The target is dephospho-CoA kinase from Coriobacteriaceae: MFTVFVLGNIASGKSTACRYLESHGAMLIDLDELAKSLYVPVSDIVNALAEEFGWDILDEEGGVRRNILASRAFVSPDAVARLNSIVHPVLVEQLSLRILDPVCCTVSSPRYPFAAVEVSAPTGFEDAFGLADEIMVVSAPLAVRRERAIHRGMEPSDFDARCACQPDESSLCRLATTVIDNAAGDNTLFEQLDAWLARHGLMDATNKGATDA

The starting design is a 63-residue minibinder with three helices: MLEELRELYLNFFKARDPVVYEAAKKAFESLIEEYKDLDEEEKEEKLKEAAQQMYYAYAFLVE

Folding the sequences together gives this model.
């Protein structure tokens, strides 16, 4: 399936772009939600985590007590690396299966013309970028993003901390095959997404009666 | 500098989970001691790399 990874730093408009692509036929995959879905009780990944970080990270139902897991993994860079080495390969495999599924013998599943994968934390995920046909970065200046976040009720110190953990804007844009400029925060975002959809032949199939004009 | 950067990175965890914050605080203290012989710019780079790795793990795995 044609696949776009959608990147963007906090308050860039990435989620708005993802929802727009979904409304135009994309299978939307939130990578953070996919990762959280891996913690199925009595699964191989949960057992591997419990063996690494202690069996008391599990609750009575066999689910992962995520804050306890985090407190054990975040004691050193080496411990975080062990956590990632268990989870990252499984996350990439599950993503691969979802974006390839429409090509194989999937019975009665709806077909999507393309997939949009929302990637909130691209640092450490770059090895999987080969799964995508396009890397889209939704960009906006830091001052604009800060104003948006504060207007939505975020504490300035929380915004600053999140930004410090994200790549700078120029580094993020260097990863992109397409940069969407959302500095204005207006309909120019949607105009750029429409142009992108047209360039890739991804216009909504529900307009099937449209002429070649 | 290094102290201000450490506090900035720790604020992300402090705002979210006191238990994870205390673990991350110890991790950064150990990291700074491990790399105490590096110059200031290299220490800041190591601290940033660790903070970004922890942010990645937290965003995908905990929240």
């Amino acid at each position: 399936m044609f696949t776009v990874f959608v990147l963007g730093n906090i308050a860039s408009g990435k989620s708005t772009a993802c929802r727009y692509l979904e409304s135009h036929g994309a299978m939307l995959i939130d990578l953070d939600e996919l990762a959280k879905s891996l913690y199925v009780p009595v699964s191989d990944i949960v057992n591997a985590l419990a063996e690494e970080f202690g069996w008391d990270i599990l609750d009575e139902e066999g689910g992962v007590r995520r804050n306890i897991l985090a407190s054990r993994a975040f004691v050193s860079p080496d411990a975080v690396a062990r956590l990632n080495s268990i989870v990252h390969p499984v996350l990439v495999e599950q993503l691969s299966l979802r974006i390839l599924d429409p090509v194989c013998c999937t019975v009665s599943s709806p077909r999507y013309p393309f997939a949009a994968v929302e990637v909130s934390a691209p640092t450490g995920f770059e090895d999987a970028f080969g799964l995508a046909d396009e890397i889209m970065v939704v960009s906006a200046p830091l001052a604009v993003r800060r104003e948006r976040a504060i207007h939505r009720g975020m504490e300035p110190s929380d915004f600053d901390a999140r930004c410090a953990c994200q790549p700078d804007e120029s580094s993020l844009c260097r990863l992109a095959t397409t940069v969407i400029d959302n500095a204005a925060g207006d309909n120019t975002l949607f105009e750029q997404l429409d142009a992108w959809l047209a360039r890739h032949g991804l216009m909504d199939a529900t307009n099937k009666g449209a002429t070649d004009a | 500098m290094l102290e201000e950067l450490r506090e900035l990175y720790l604020n992300f965890f402090k705002a979210r989970d006191p238990v994870v914050y205390e673990a991350a605080k110890k991790a950064f203290e150990s990291l700074i001691e491990e790399y105490k012989d590096l110059d200031e710019e290299e220490k800041e780079e190591k601290l940033k790399e660790a903070a970004q790795q922890m942010y990645y793990a937290y965003a995908f795995l905990v929240e």

The site is mostly helical. The target's Phe74 is surrounded by binder residues from all three helices: Phe13, Val20, Ala23, Met54, Ala57 and Tyr58. The binder's first helix also lies along the target from Asp160 to Ala164. Its third helix sets Phe60 against the target's Leu31, Asp32, Ala35 and Leu91, and Leu61 against the target's Tyr39. All structures and binding outcomes here are computed, and experiments might show something different.

## Round 1: position 12

A change is made to the binder's first helix: phenylalanine 12 to tyrosine. Predicted binding is essentially unchanged, and the parent stays. Either ring rests against the target's Arg162, and the added hydroxyl finds no evident partner.

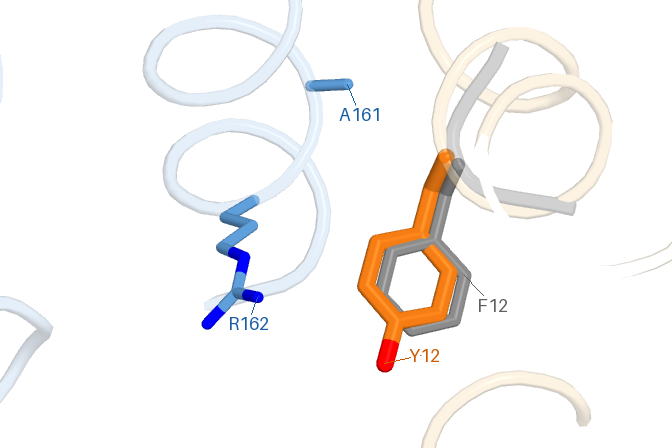
Phenylalanine 12 to tyrosine, with the old side chain in gray, the new one in orange and the target's Ala161 and Arg162 in blue. The close-ups each come from a single predicted structure, whose polar contacts are dashed; a bond that most other predictions lack is treated as absent in the text.

## Round 2: positions 54 and 59

Binding is evaluated for methionine 54 to isoleucine with alanine 59 to aspartate, both in the third helix, which together neither help nor hurt in the prediction. The parent is kept.

Ile54 still meets the target's Phe74 but gives up Val80, while Asp59 brings a negative charge close to the target's Asp32. Elsewhere, the binder's Tyr56 loses its hydrogen bond to the target's His88, and the binder's Asp17 gains one to the target's Asn67. Gains and losses may cancel.

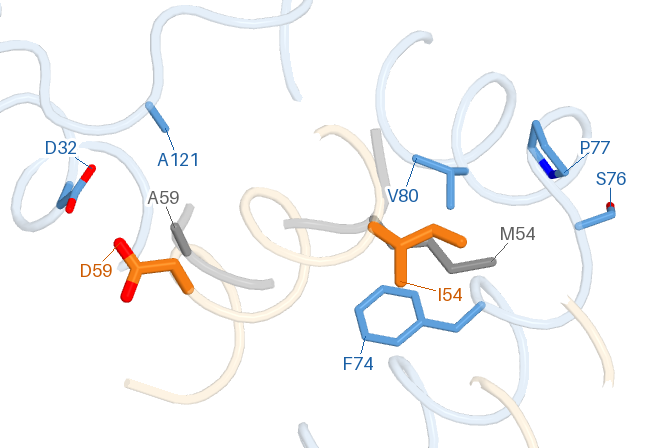
Methionine 54 to isoleucine and alanine 59 to aspartate, with target residues including Asp32, Phe74 and Val80.

## Round 3: position 57

Computationally, the binder carrying alanine 57 to glutamine binds comparably to the parent, which remains in place. From the third helix, glutamine keeps the contact with the target's Phe74, extends to Leu83 and hydrogen-bonds to Asn84. However, the binder's neighboring Tyr56 lets go of the target's Asn84, His88 and Gly124, so the longer side chain seems to trade one set of interactions for another.

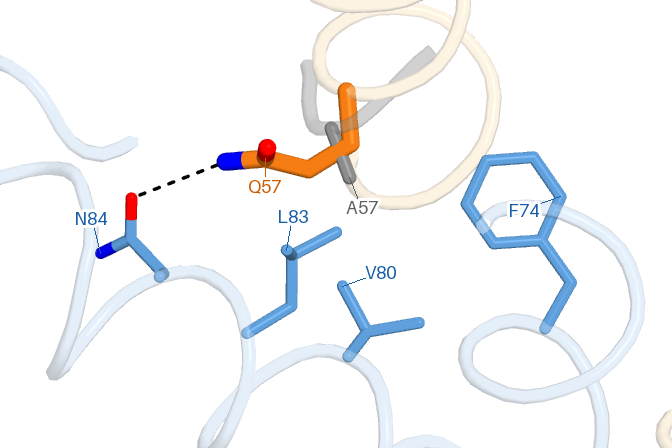
Alanine 57 to glutamine, with the target's Phe74, Val80, Leu83 and Asn84.

## Round 4: positions 9 and 52

Two replacements are made: tyrosine 9 to tryptophan and glutamine 52 to glycine. The predicted outcome is a decline in binding, and neither is kept.

In the first helix, Tyr9 lies against the target's Ala164, whereas the bulkier tryptophan finds no stable contact. In the third, glycine gives up most of glutamine's contact with the target's Cys165, and its flexibility may also weaken the helix. Either replacement could be responsible.

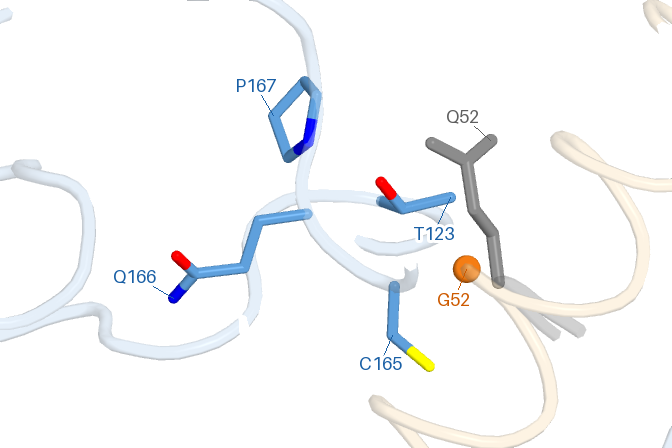
Glutamine 52 to glycine, with the target's Thr123, Cys165, Gln166 and Pro167.

## Round 5: position 19

Binding is evaluated for valine 19 to glutamate, which is predicted to help. This design becomes the parent.

The position lies on the second helix at the rim of the interface, where both side chains only graze the target's Ser71 and a charged group is plausibly at home in water. The binder's Asp17 gains a hydrogen bond to the target's Asn67, and the binder's Leu31 meets the target's Pro77. Both also appear in rounds 2 and 3 without benefit, so the contacts do not clearly explain the gain.

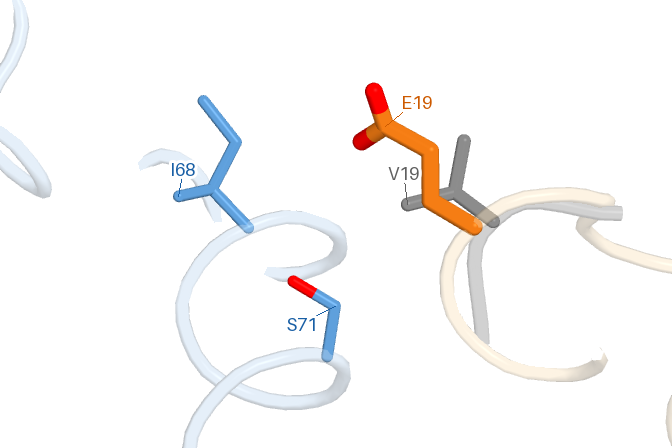
Valine 19 to glutamate, with the target's Ile68 and Ser71.

## Round 6: positions 13 and 61

Computationally, the binder carrying phenylalanine 13 to methionine and leucine 61 to glutamate binds far less favorably than the parent. The pair is dropped.

The variant cannot be placed reliably on the target, so only the old contacts offer clues. Phe13 touches the target's Phe74, and Leu61 nestles among the target's Tyr39, Arg66, Leu69 and Ala70. Burying a carboxylate in that largely nonpolar patch is probably costly, though losing the ring at position 13 may matter too.

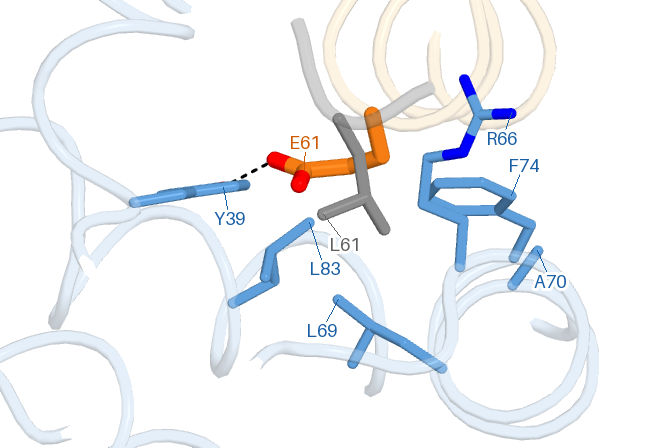
Leucine 61 to glutamate, with target residues including Tyr39, Arg66, Leu69 and Ala70.

## Round 7: position 15

One replacement is made near the end of the first helix: alanine 15 to lysine. Modelled binding declines, so the parent stands.

Alanine has no lasting contact here, while lysine forms a hydrogen bond to the target's Ser157. Meanwhile, the binder's Tyr55 loses the target's Gln166. A hydrogen bond from a flexible side chain competing with water may be worth too little to compensate, but the cause is uncertain.

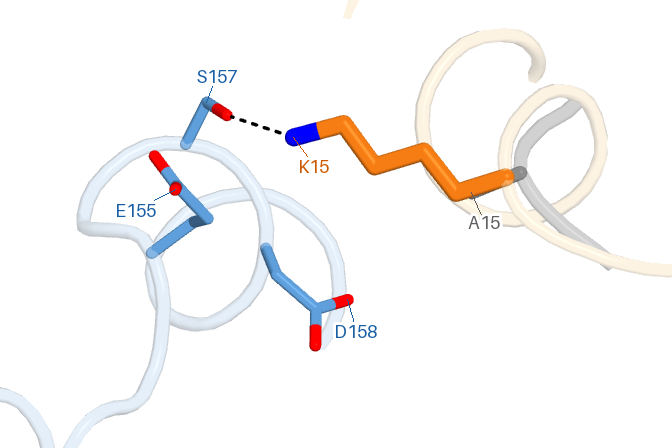
Alanine 15 to lysine, with the target's Glu155, Ser157 and Asp158.

## Round 8: position 27

Binding is evaluated for alanine 27 to asparagine in the second helix, which helps in the prediction and is carried forward.

Alanine touches only the target's Val75. Asparagine lies along the target from Phe74 to Pro77 and hydrogen-bonds to the backbone of Phe74 and Ser76, while its own main chain bonds to that of Val75. Loops often leave backbone groups available, and a short amide seems well suited to pair with these. The binder's Tyr56 also picks up the target's Asn84 and His88.

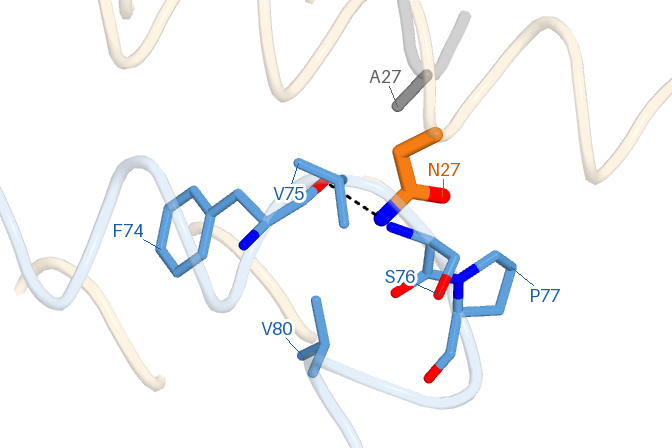
Alanine 27 to asparagine, with the target's Phe74, Val75, Ser76, Pro77 and Val80.

## Round 9: positions 26 and 54

The binder carrying lysine 26 to glutamine and methionine 54 to phenylalanine is computed to bind much less well than the parent, and is set aside.

On the second helix, position 26 loses only a glancing contact with the target's Val75. Phe54 keeps the target's Val80 but leaves Phe74 for Ser76 and Pro77, and the main-chain bond between the binder's Asn27 and the target's Val75 disappears. The rigid ring may crowd this loop, although its effect is not isolated.

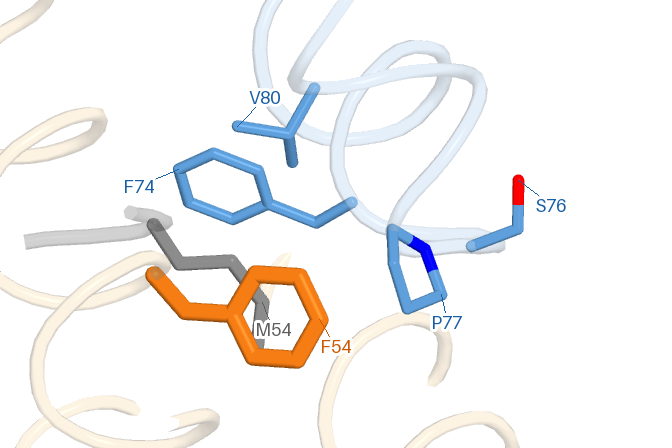
Methionine 54 to phenylalanine, with the target's Phe74, Ser76, Pro77 and Val80.

## Round 10: positions 13 and 20

Two changes are made to the binder: phenylalanine 13 to leucine and valine 20 to alanine. The outcome is a steep decline in predicted binding, and the parent is retained.

Both smaller side chains still reach the target's Phe74, but Ala20 no longer meets the target's Ser71. The binder also loses the hydrogen bonds from Asp17 to the target's Asn67 and from Asn27 to the target's Val75. Removing bulk from the first and second helices together probably loosens the fit around Phe74.

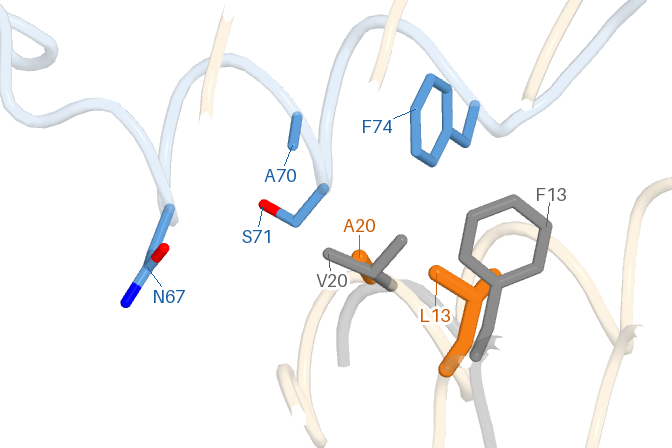
Valine 20 to alanine and phenylalanine 13 to leucine, with the target's Asn67, Ala70, Ser71 and Phe74.

## Round 11: position 59

Binding is evaluated for alanine 59 to methionine, which is predicted to help greatly. The variant becomes the parent.

Methionine itself only skims the target's Asp32, Lys36 and Arg162, and is about as loosely engaged as alanine. Around it, the binder's Tyr55 gains the target's Arg162, Tyr56 shifts from the target's Asn84 and His88 to Ala121, and Val20 reaches the target's Asn67. The longer nonpolar side chain may reseat the third helix, but its direct contacts do not account for so large a gain.

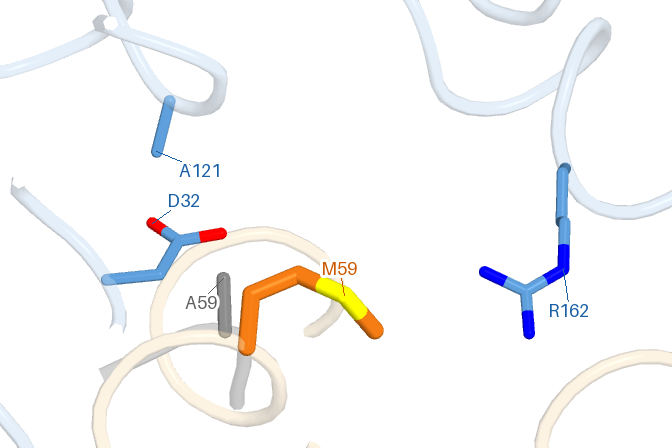
Alanine 59 to methionine, with the target's Asp32, Ala121 and Arg162.

## Round 12: positions 9 and 56

Computationally, the binder carrying tyrosine 9 to leucine and tyrosine 56 to serine binds more favorably than the parent. Both are carried forward.

Leu9 keeps the target's Ala164 and adds Cys165. In the parent, Tyr56 spreads over the target's Ser120 to Thr123 and Pro167; serine touches just Ala121 and hydrogen-bonds to its backbone. The binder's Gln52 and Tyr55 gain the target's Gln166 and Ala121, respectively. A small polar residue may let the third helix settle against this loop, but the credit belongs to the pair.

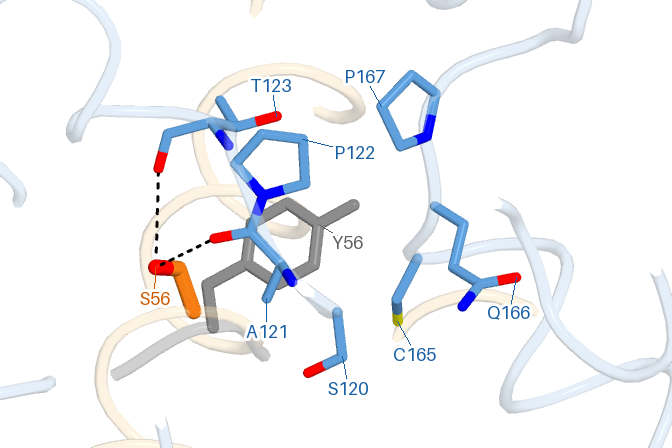
Tyrosine 56 to serine, with target residues including Ser120, Ala121, Pro122 and Thr123.

## Round 13: position 62

A replacement is made at the end of the third helix: valine 62 to leucine. Expected binding stays about the same, and valine remains. Leucine keeps the target's Arg66 and extends to Asn67, but the binder's Asp17 and Val20 stop resting against that asparagine. The extra reach appears merely to redistribute contact.

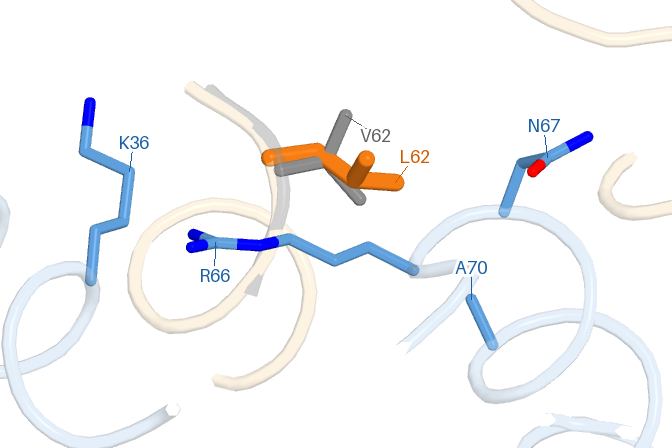
Valine 62 to leucine, with the target's Lys36, Arg66, Asn67 and Ala70.

## Round 14: positions 49 and 59

Binding is evaluated for glutamate 49 to valine with methionine 59 to leucine, a third-helix pair predicted neither to help nor to hurt. The parent stays.

Either residue at 49 only brushes the target's Thr123. Met59, which in this parent rests on the target's Ala121, gives way to a leucine against the target's Asp32. This suggests that another sizeable nonpolar side chain can serve here.

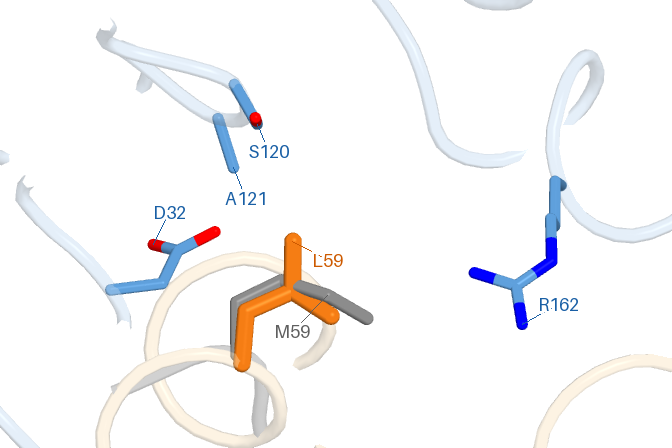
Methionine 59 to leucine, with the target's Asp32, Ser120, Ala121 and Arg162.

## Round 15: position 63

The binder carrying glutamate 63 to glycine is modelled to bind much as the parent does, and is not adopted. This terminal residue loses its salt bridge to the target's Arg162 but keeps its backbone hydrogen bond to the target's Lys36. An ion pair at a presumably mobile chain end seems to contribute little.

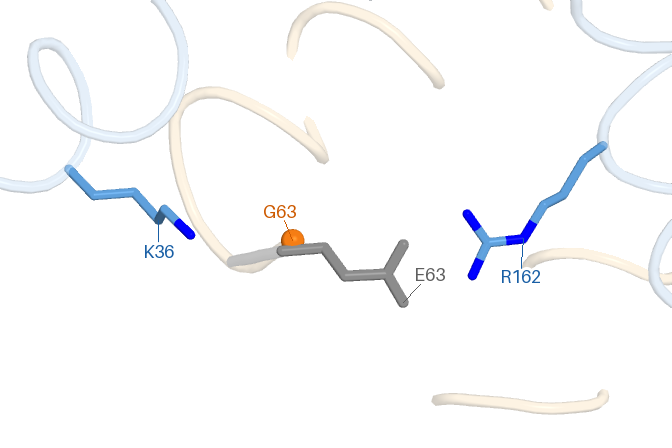
Glutamate 63 to glycine, with the target's Lys36 and Arg162.

## Round 16: position 53

A change is made to the third helix: glutamine 53 to tyrosine. The outcome is no appreciable change in predicted binding, and the parent is kept. Glutamine sits at the fringe of the site, while tyrosine lies against the target's Thr123 and Gly124, perhaps too shallowly to add much.

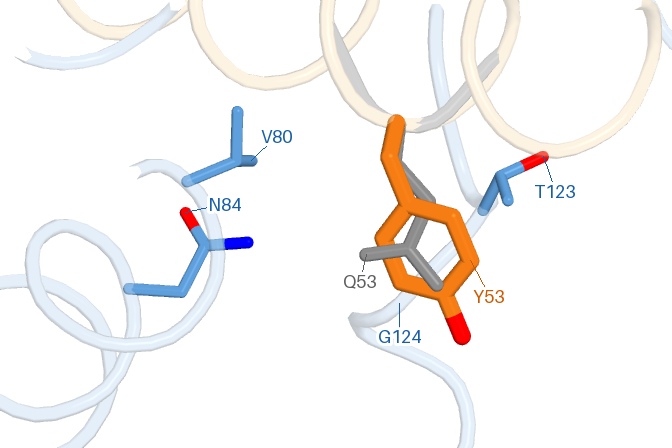
Glutamine 53 to tyrosine, with the target's Val80, Asn84, Thr123 and Gly124.

## The resulting design

The best design comes from round 12 and is predicted to bind far better than the start. It carries tyrosine 9 to leucine, valine 19 to glutamate, alanine 27 to asparagine, tyrosine 56 to serine and alanine 59 to methionine.

Its sequence is: MLEELRELLLNFFKARDPEVYEAAKKNFESLIEEYKDLDEEEKEEKLKEAAQQMYSAYMFLVE

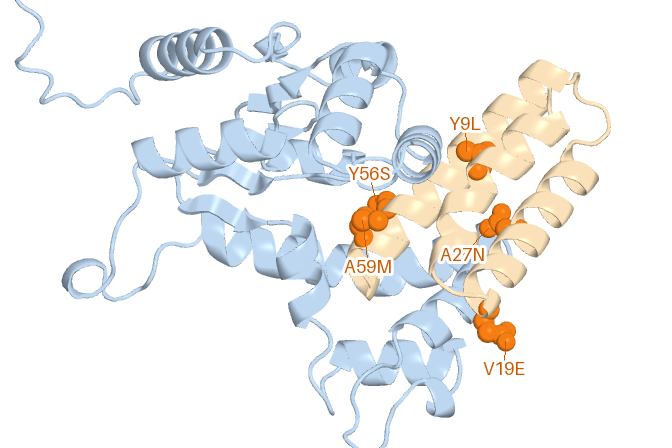
The whole final complex, with the target in pale blue, the binder in pale orange and the side chains that differ from the start as orange spheres.

## What this target wants

The predictions favor a snug nonpolar enclosure for the target's Phe74, built from the binder's Phe13, Val20, Ala23, Met54, Ala57 and Tyr58. The binder's Phe60 and Leu61 cover further hydrophobic surface, and its Tyr55 hydrogen-bonds to the target's Arg162 and Gln166.

At the target's loops, they favor short polar side chains that bond to backbone: asparagine at binder position 27, and serine at 56, tested only alongside leucine at 9. They also favor glutamate at the rim position 19 and methionine, or possibly leucine, at 59. Extra reach at 53, 57 or 62 brings no predicted gain, and the salt bridge at 63 appears dispensable.

The predictions argue against lysine at binder position 15. On the evidence of paired replacements only, they also discourage shrinking 13 and 20, and placing a negative charge at 61, an aromatic ring at 54, tryptophan at 9 or glycine at 52.